Student: How does a binder cover a patch of alanines and aromatic rings while satisfying the charged side chains scattered through it? That is the problem posed by this Rap1a immunity protein domain-containing protein from Alphaproteobacteria.

The target: MVLAVALALAAALPARAQGPGDPFQAETVAAMQALCTADQGTADGKYAVGFCYGWIEGLGQFYQELLTDKRFDFPRVICAGRELSREEVRSQFVDWARRHPADAGRPALAGIVDAMKEEYPCR

The starting nanobody, numbered sequentially rather than by an antibody scheme: EVQLVESGGGLVQTGGSLRLSCTASGSISSFLAMGWYRQVPGTQYELVAGIFSNGYTLYEDSVKGRFTISRDNAKNTLYLQMNSLKPEDTGMYYCAGVRIIDLGRSWGQGTQVTVSS

The predicted pose of the binder on its target:
């Protein structure tokens, strides 16, 4: 009964309006750019920038785990040569997004990876 | 709790124009992004147009050049100017906003647009 109800509800639920390009349903470059540039003079803006920093921190920690756990054998694709602050990454992502308006609908994760690879290429 | 109320829908002939309005019960500057979705009942929602708090806009390919999204922060109102309407544009149009404070969505109740041949 639960399984049959779940299948019926899934069939009846509206699907997402669209895939990776939907700014309201997926974390897109445009959505994260807007969060990362919100006006910190307001409480809403402070929350938005806080979300941006948390997103950047989580991505950095995940990437570092992939690099340091030898079971993954993950190649280094961003070569800064030093630790980067959340603010440096935020400003570089925002600057990249401004220069790449055609990427606005792409997943935000794909965009920040491209931004960091462009800024810190490996030889 | 910010409420969104749509208006401006109706019946129009192919090639005609409509202007949809979405009035918020509070400041629209509290939204990260706002936009218009459309749906034929029983089908998937389709993003028609979106506008972000930084002014960036996006349009579905099928409406580019025909529809224009805009906002008036002083009036707390989002607009959709729809020109050169086609029968395929028929549907229920919903205003939506992504709230900065919790990233949740506010939805209107919809306004019907019907484009006759």
């Amino acid at each position: 009964m639960v399984l049959a109800v779940a299948l019926a509800l899934a069939a009846a639920l509206p699907a997402r309006a669209q895939g990776p390009g939907d700014p309201f349903q997926a974390e897109t470059v445009a959505a994260m750019q807007a969060l990362c540039t919100a006006d910190q003079g307001t409480a809403d803006g402070k929350y938005a920038v806080g979300f941006c920093y948390g997103w950047i921190e989580g991505l950095g920690q995940f990437y570092q785990e992939l690099l340091t756990d030898k079971r993954f054998d993950f190649p280094r694709v961003i070569c800064a040569g030093r630790e980067l602050s959340r603010e440096e990454v935020r400003s570089q992502f925002v600057d990249w997004a401004r220069r790449h308006p055609a990427d606005a609908g792409r997943p935000a994760l794909a965009g920040i990876v491209d931004a960091m690879k462009e800024e810190y290429p490996c030889r | 709790e910010v409420q969104l109320v749509e208006s401006g829908g109706g019946l129009v002939q192919t090639g005609g124009s409509l202007r949809l309005s979405c009035t918020a019960s509070g400041s629209i500057s509290s939204f990260l992004a706002m936009g218009w979705y459309r749906q034929v009942p029983g089908t998937q929602y389709e993003l028609v147009a979106g506008i972000f708090s930084n002014g960036y806009t996006l349009y579905e390919d099928s409406v580019k050049g025909r529809f224009t999204i805009s906002r008036d922060n002083a009036k707390n109102t989002l607009y959709l100017q729809m020109n050169s309407l086609k029968p395929e544009d028929t549907g229920m149009y919903y205003c939506a906003g992504v709230r900065i404070i919790d990233l949740g969505r506010s939805w209107g109740q919809g306004t019907q647009v019907t484009v006759s041949s």

Tutor: Every structure and binding outcome here is a prediction from a modelled interface, not a measurement. The starting nanobody, our first baseline, has no convincing placement on the target.

Student: Could F52V/L58G cost the binder some grip?

Tutor: Yes, the predicted grip loosens. Both CDR2 substitutions remove hydrophobic surface, but without a reliable pose before or after, contacts cannot explain the loss.

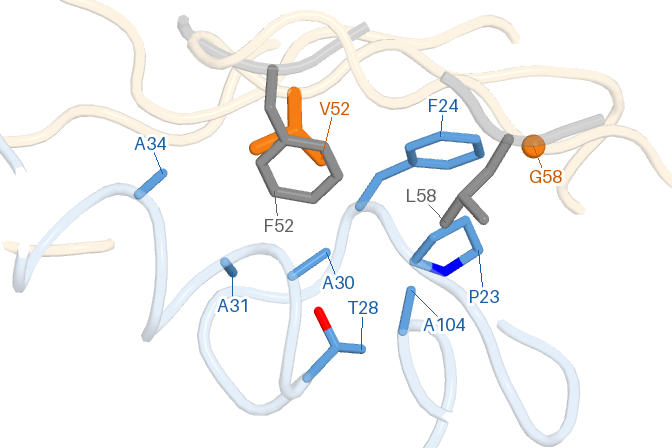
F52V/L58G near target F24, A30 and A34, with old side chains gray, new ones orange and target residues blue. Dashes in these pictures mark polar contacts in a single prediction; the text counts only contacts that most of the models share.

Student: How would binding shift with I101R?

Tutor: It is predicted to stay about level. This CDR3 arginine forms a salt bridge with target D44, yet brings no clear gain and is not kept.

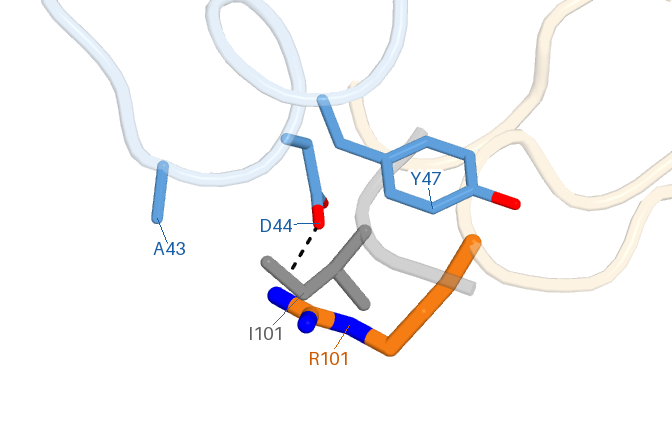
I101R near target A43, D44 and Y47.

Student: Say whether L103R raises binding.

Tutor: In the model it does, and this becomes the baseline. A credible pose appears, with R103 in CDR3 resting against target A26 and hydrogen-bonding to its backbone. Leucine's side chain cannot donate that bond, which may explain the gain.

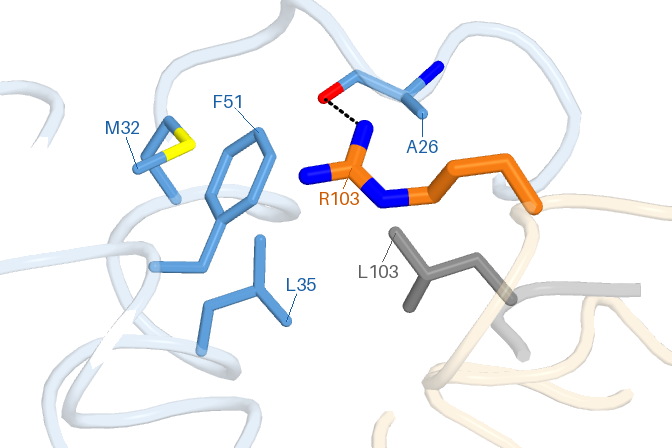
L103R near target A26, L35 and F51.

Student: Quick question: does F52Y/R103L bind better?

Tutor: No, predicted binding is far worse. Binder F52 had lain against target P23, A30, A31 and A34; now the pose is uncertain. Undoing the arginine probably hurts, and tyrosine's share is unclear.

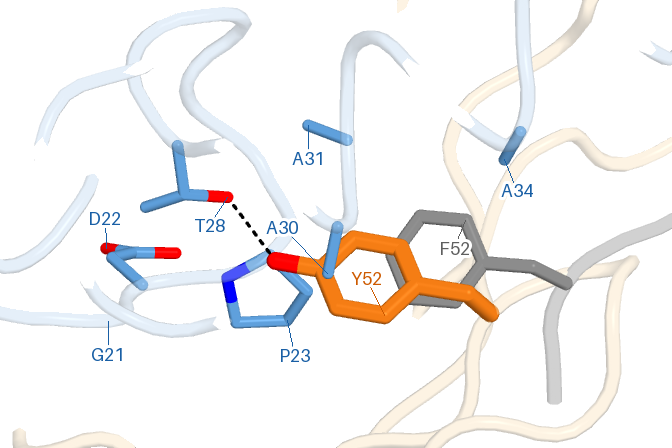
F52Y near target P23, A30, A31 and A34.

Student: Could F52M alone cost some grip?

Tutor: Yes, the modelled grip loosens, and the placement becomes doubtful. On this baseline, flexible methionine may cover the target's proline and alanines less well than a flat ring.

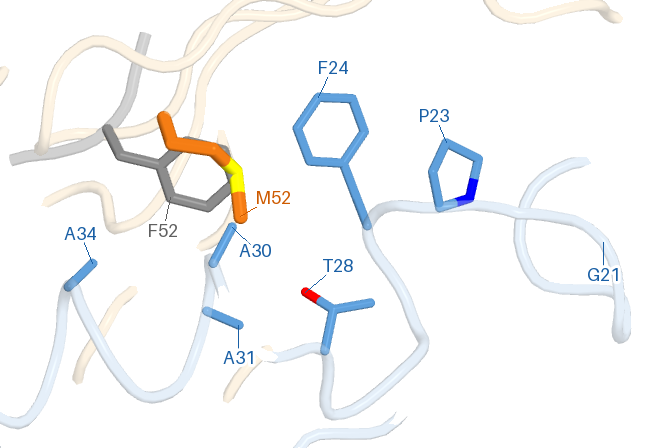
F52M near target P23, F24, A30 and A34.

Student: What would F52G/G97I do to binding?

Tutor: It is expected to weaken greatly, leaving no dependable pose. The binder loses its ring at 52, while isoleucine may crowd a CDR3 spot where glycine only grazed target F24. Either could be responsible.

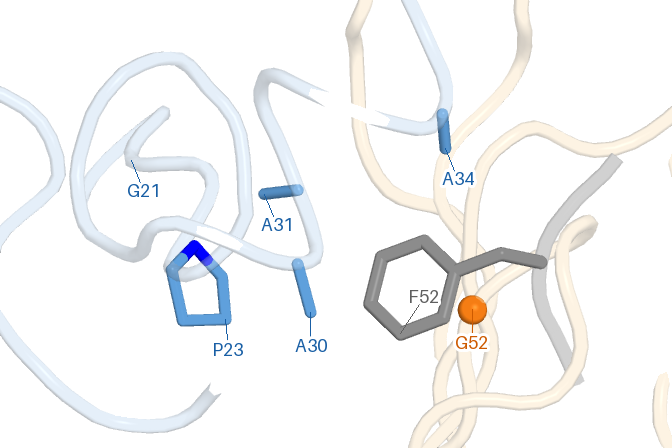
F52G near target P23, A30, A31 and A34.

Student: Say whether I101R raises binding now that the binder has R103.

Tutor: It doesn't; predicted binding is flat. The backbone hydrogen bond to target Y47 stays, while packing against that ring gives way to a salt bridge with target D44, perhaps an even trade.

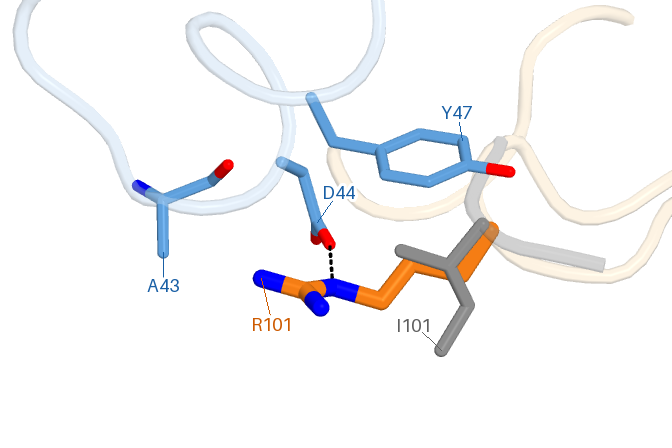
I101R beside target D44 and Y47.

Student: Does R103G make it bind better?

Tutor: No, it is predicted to bind worse. Glycine gives up both the packing and the hydrogen bond at target A26, again suggesting that arginine's reach matters. Elsewhere, binder L47 replaces binder A96 against target F24.

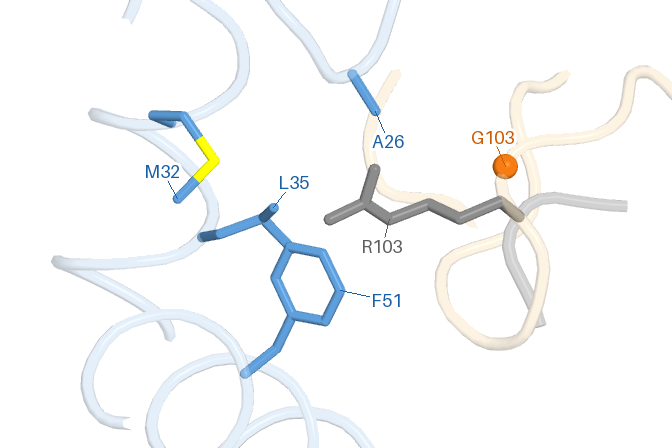
R103G near target A26, L35 and F51.

Student: Could G50F/R105I loosen the hold?

Tutor: Yes, the computed hold loosens, and the pose turns unreliable. In CDR3, R105 had leaned on target F24 and hydrogen-bonded to its backbone, a bond isoleucine's side chain cannot make. G50 in CDR2 had no lasting contact, but added bulk there could also hurt.

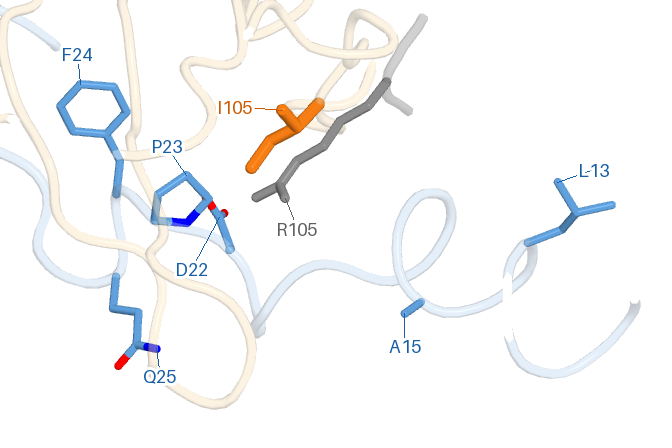
R105I near target D22, P23 and F24.

Student: How would binding respond to S30H?

Tutor: The prediction hardly shifts, so the baseline stands. Serine in CDR1 only brushes target D44, whereas histidine packs and hydrogen-bonds there. The new bond may merely repay the cost of displacing water.

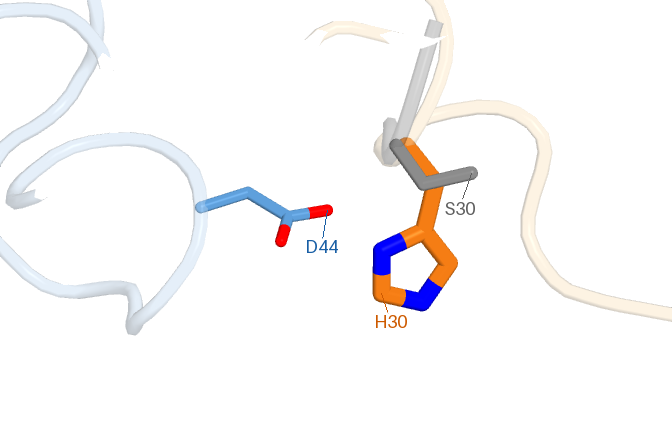
S30H beside target D44.

Student: Tell me whether I100R/R103N raises binding.

Tutor: It doesn't; predicted binding falls sharply, with no trustworthy pose. I100 in CDR3 had nestled against target D44, Y47 and A48, where a charge may fit poorly despite the nearby acid. Asparagine may also be too short to reach target A26. This round cannot separate the two.

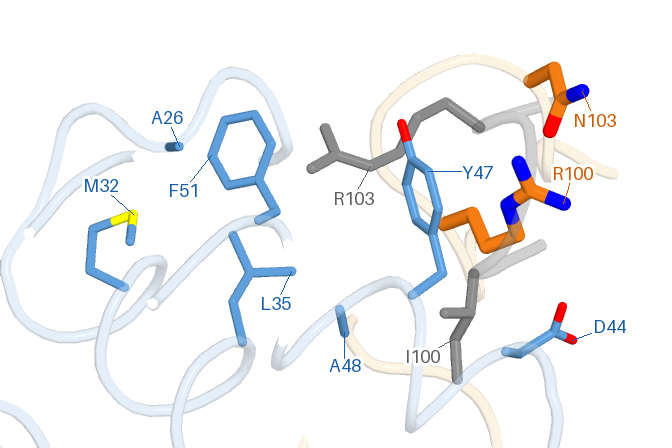
I100R/R103N near target A26, D44, Y47 and A48.

Student: Does N54D improve binding?

Tutor: Yes, predicted binding goes up, and the substitution joins the baseline. The CDR2 asparagine touched target A34 and hydrogen-bonded to T37; aspartate pairs with target R98, a charge match that plausibly drives the gain. The pose also shifts: binder Y37 moves from target F24 to D22, while binder L47 and F52 meet F24, the latter leaving target P23 and A31.

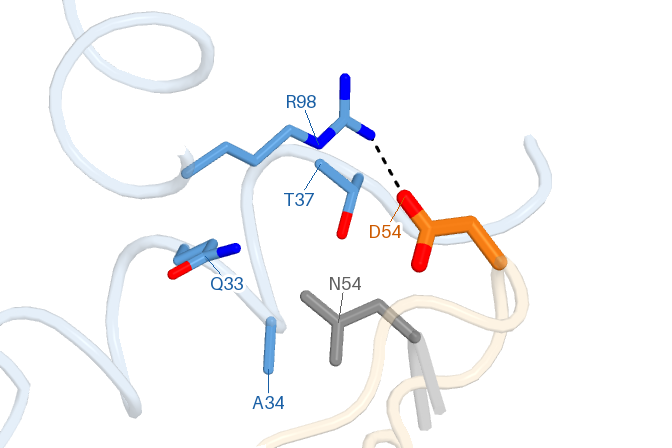
N54D near target A34, T37 and R98.

Student: Could I101K cost some grip?

Tutor: Yes, the predicted grip loosens. Isoleucine now only skims target Y47, and lysine finds no stable partner, so contacts explain little.

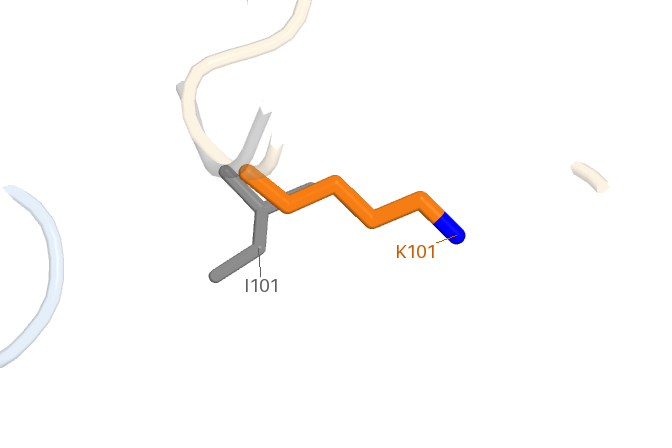
I101K, with no target residue close enough to be drawn.

Student: How would binding shift with F52M/R105K?

Tutor: It is predicted to weaken greatly. The pose moves, putting binder M52 against target P23, A30 and A31. Binder K105 engages target F24 where arginine had paired with target D22, and binder D54 and Y56 lose their bonds to target R98. Those losses may explain the drop, though neither substitution can be singled out.

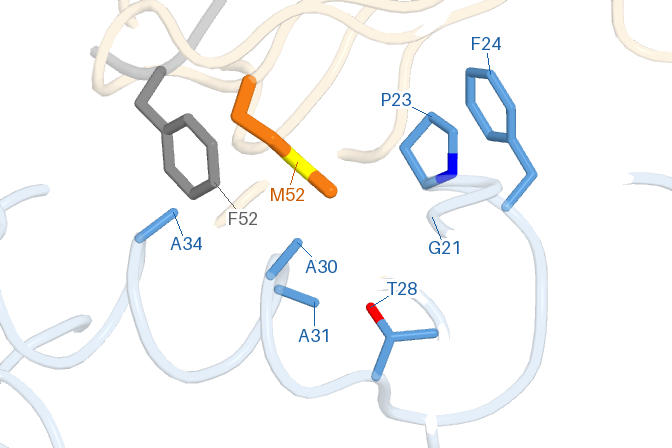
F52M near target P23, A30 and A31.

Student: Say whether F52M/I101K raises binding.

Tutor: It does in the model, and both are carried forward. Methionine keeps the ring's contacts with target F24, A30, Q33 and A34, while lysine remains unpaired. Binder Y37 gains target A17, binder Y56 gains target Q33, and binder R105 bonds to the backbone of target F24. Since I101K alone loses ground, methionine appears to help in this setting, perhaps by letting its neighbours settle.

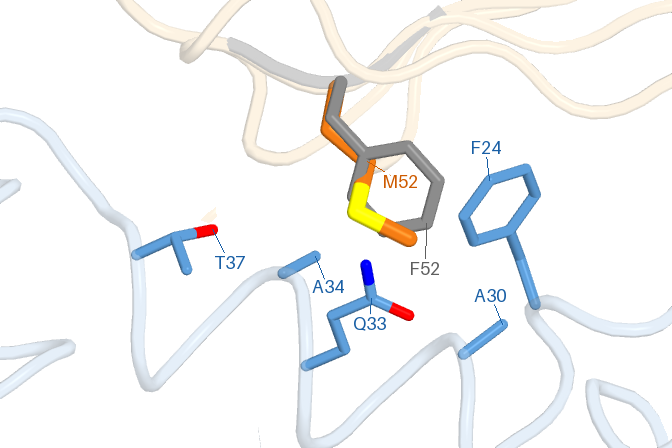
F52M near target F24, A30, Q33 and A34.

Student: Quick question: does F31L/R105K bind better?

Tutor: Yes, predicted binding rises, giving a new baseline. Lysine retains the salt bridge to target D22 and the bond to target F24's backbone, but loses arginine's packing there. Position 31 in CDR1 makes no sustained contact either way, and binder I100 gains contact with target Y47. The contacts leave it unclear which substitution helps.

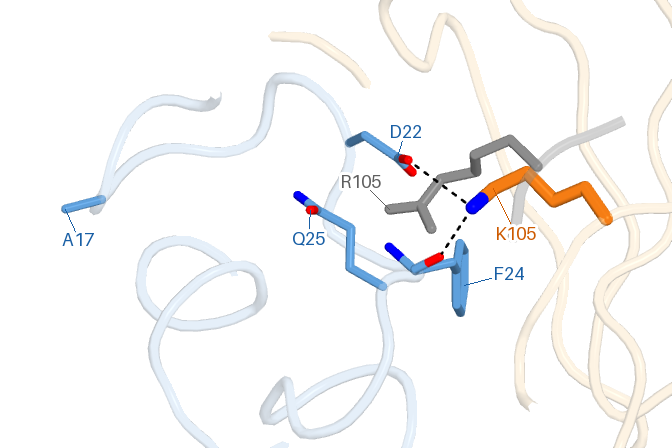
R105K near target D22 and F24.

Student: Which design comes out best overall?

Tutor: The one carrying F31L/F52M/N54D/I101K/L103R/R105K. It has a confidently modelled interface and is predicted to bind far better than the start.

Its sequence: EVQLVESGGGLVQTGGSLRLSCTASGSISSLLAMGWYRQVPGTQYELVAGIMSDGYTLYEDSVKGRFTISRDNAKNTLYLQMNSLKPEDTGMYYCAGVRIKDRGKSWGQGTQVTVSS

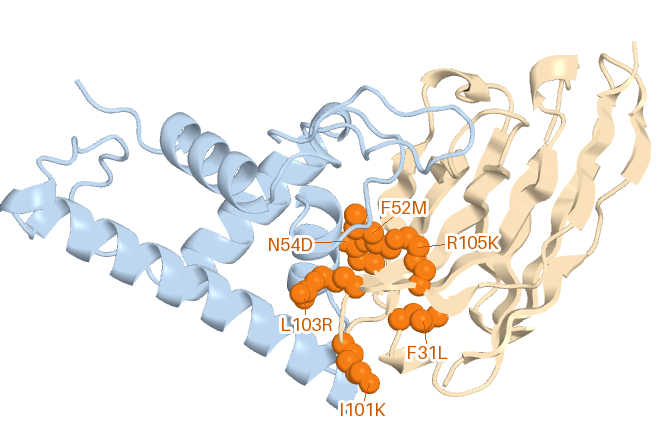
The whole final complex, with the target pale blue, the binder pale orange and side chains that differ from the start as orange spheres.

Student: So what does this target want from a binder?

Tutor: The predictions favor nonpolar cover for target F24, supplied by binder A33, L47, M52, L58 and V98, along with binder I100 against target Y47 and A48. Around that, they favor matched charges: an acid at binder 54 for target R98, a base at binder 105 for target D22, and arginine at binder 103, which ends up lying along target A26, L35 and F51 and pairing with E27.

Binder position 52 suits a sizeable hydrophobic side chain, phenylalanine or methionine depending on the pose and the other substitutions. The predictions discourage shortening binder R103 and, less conclusively because those substitutions come in pairs, shrinking 52, charging 100 or making 105 nonpolar. Extra bonds to target D44 from binder 30 or 101 bring no clear predicted gain.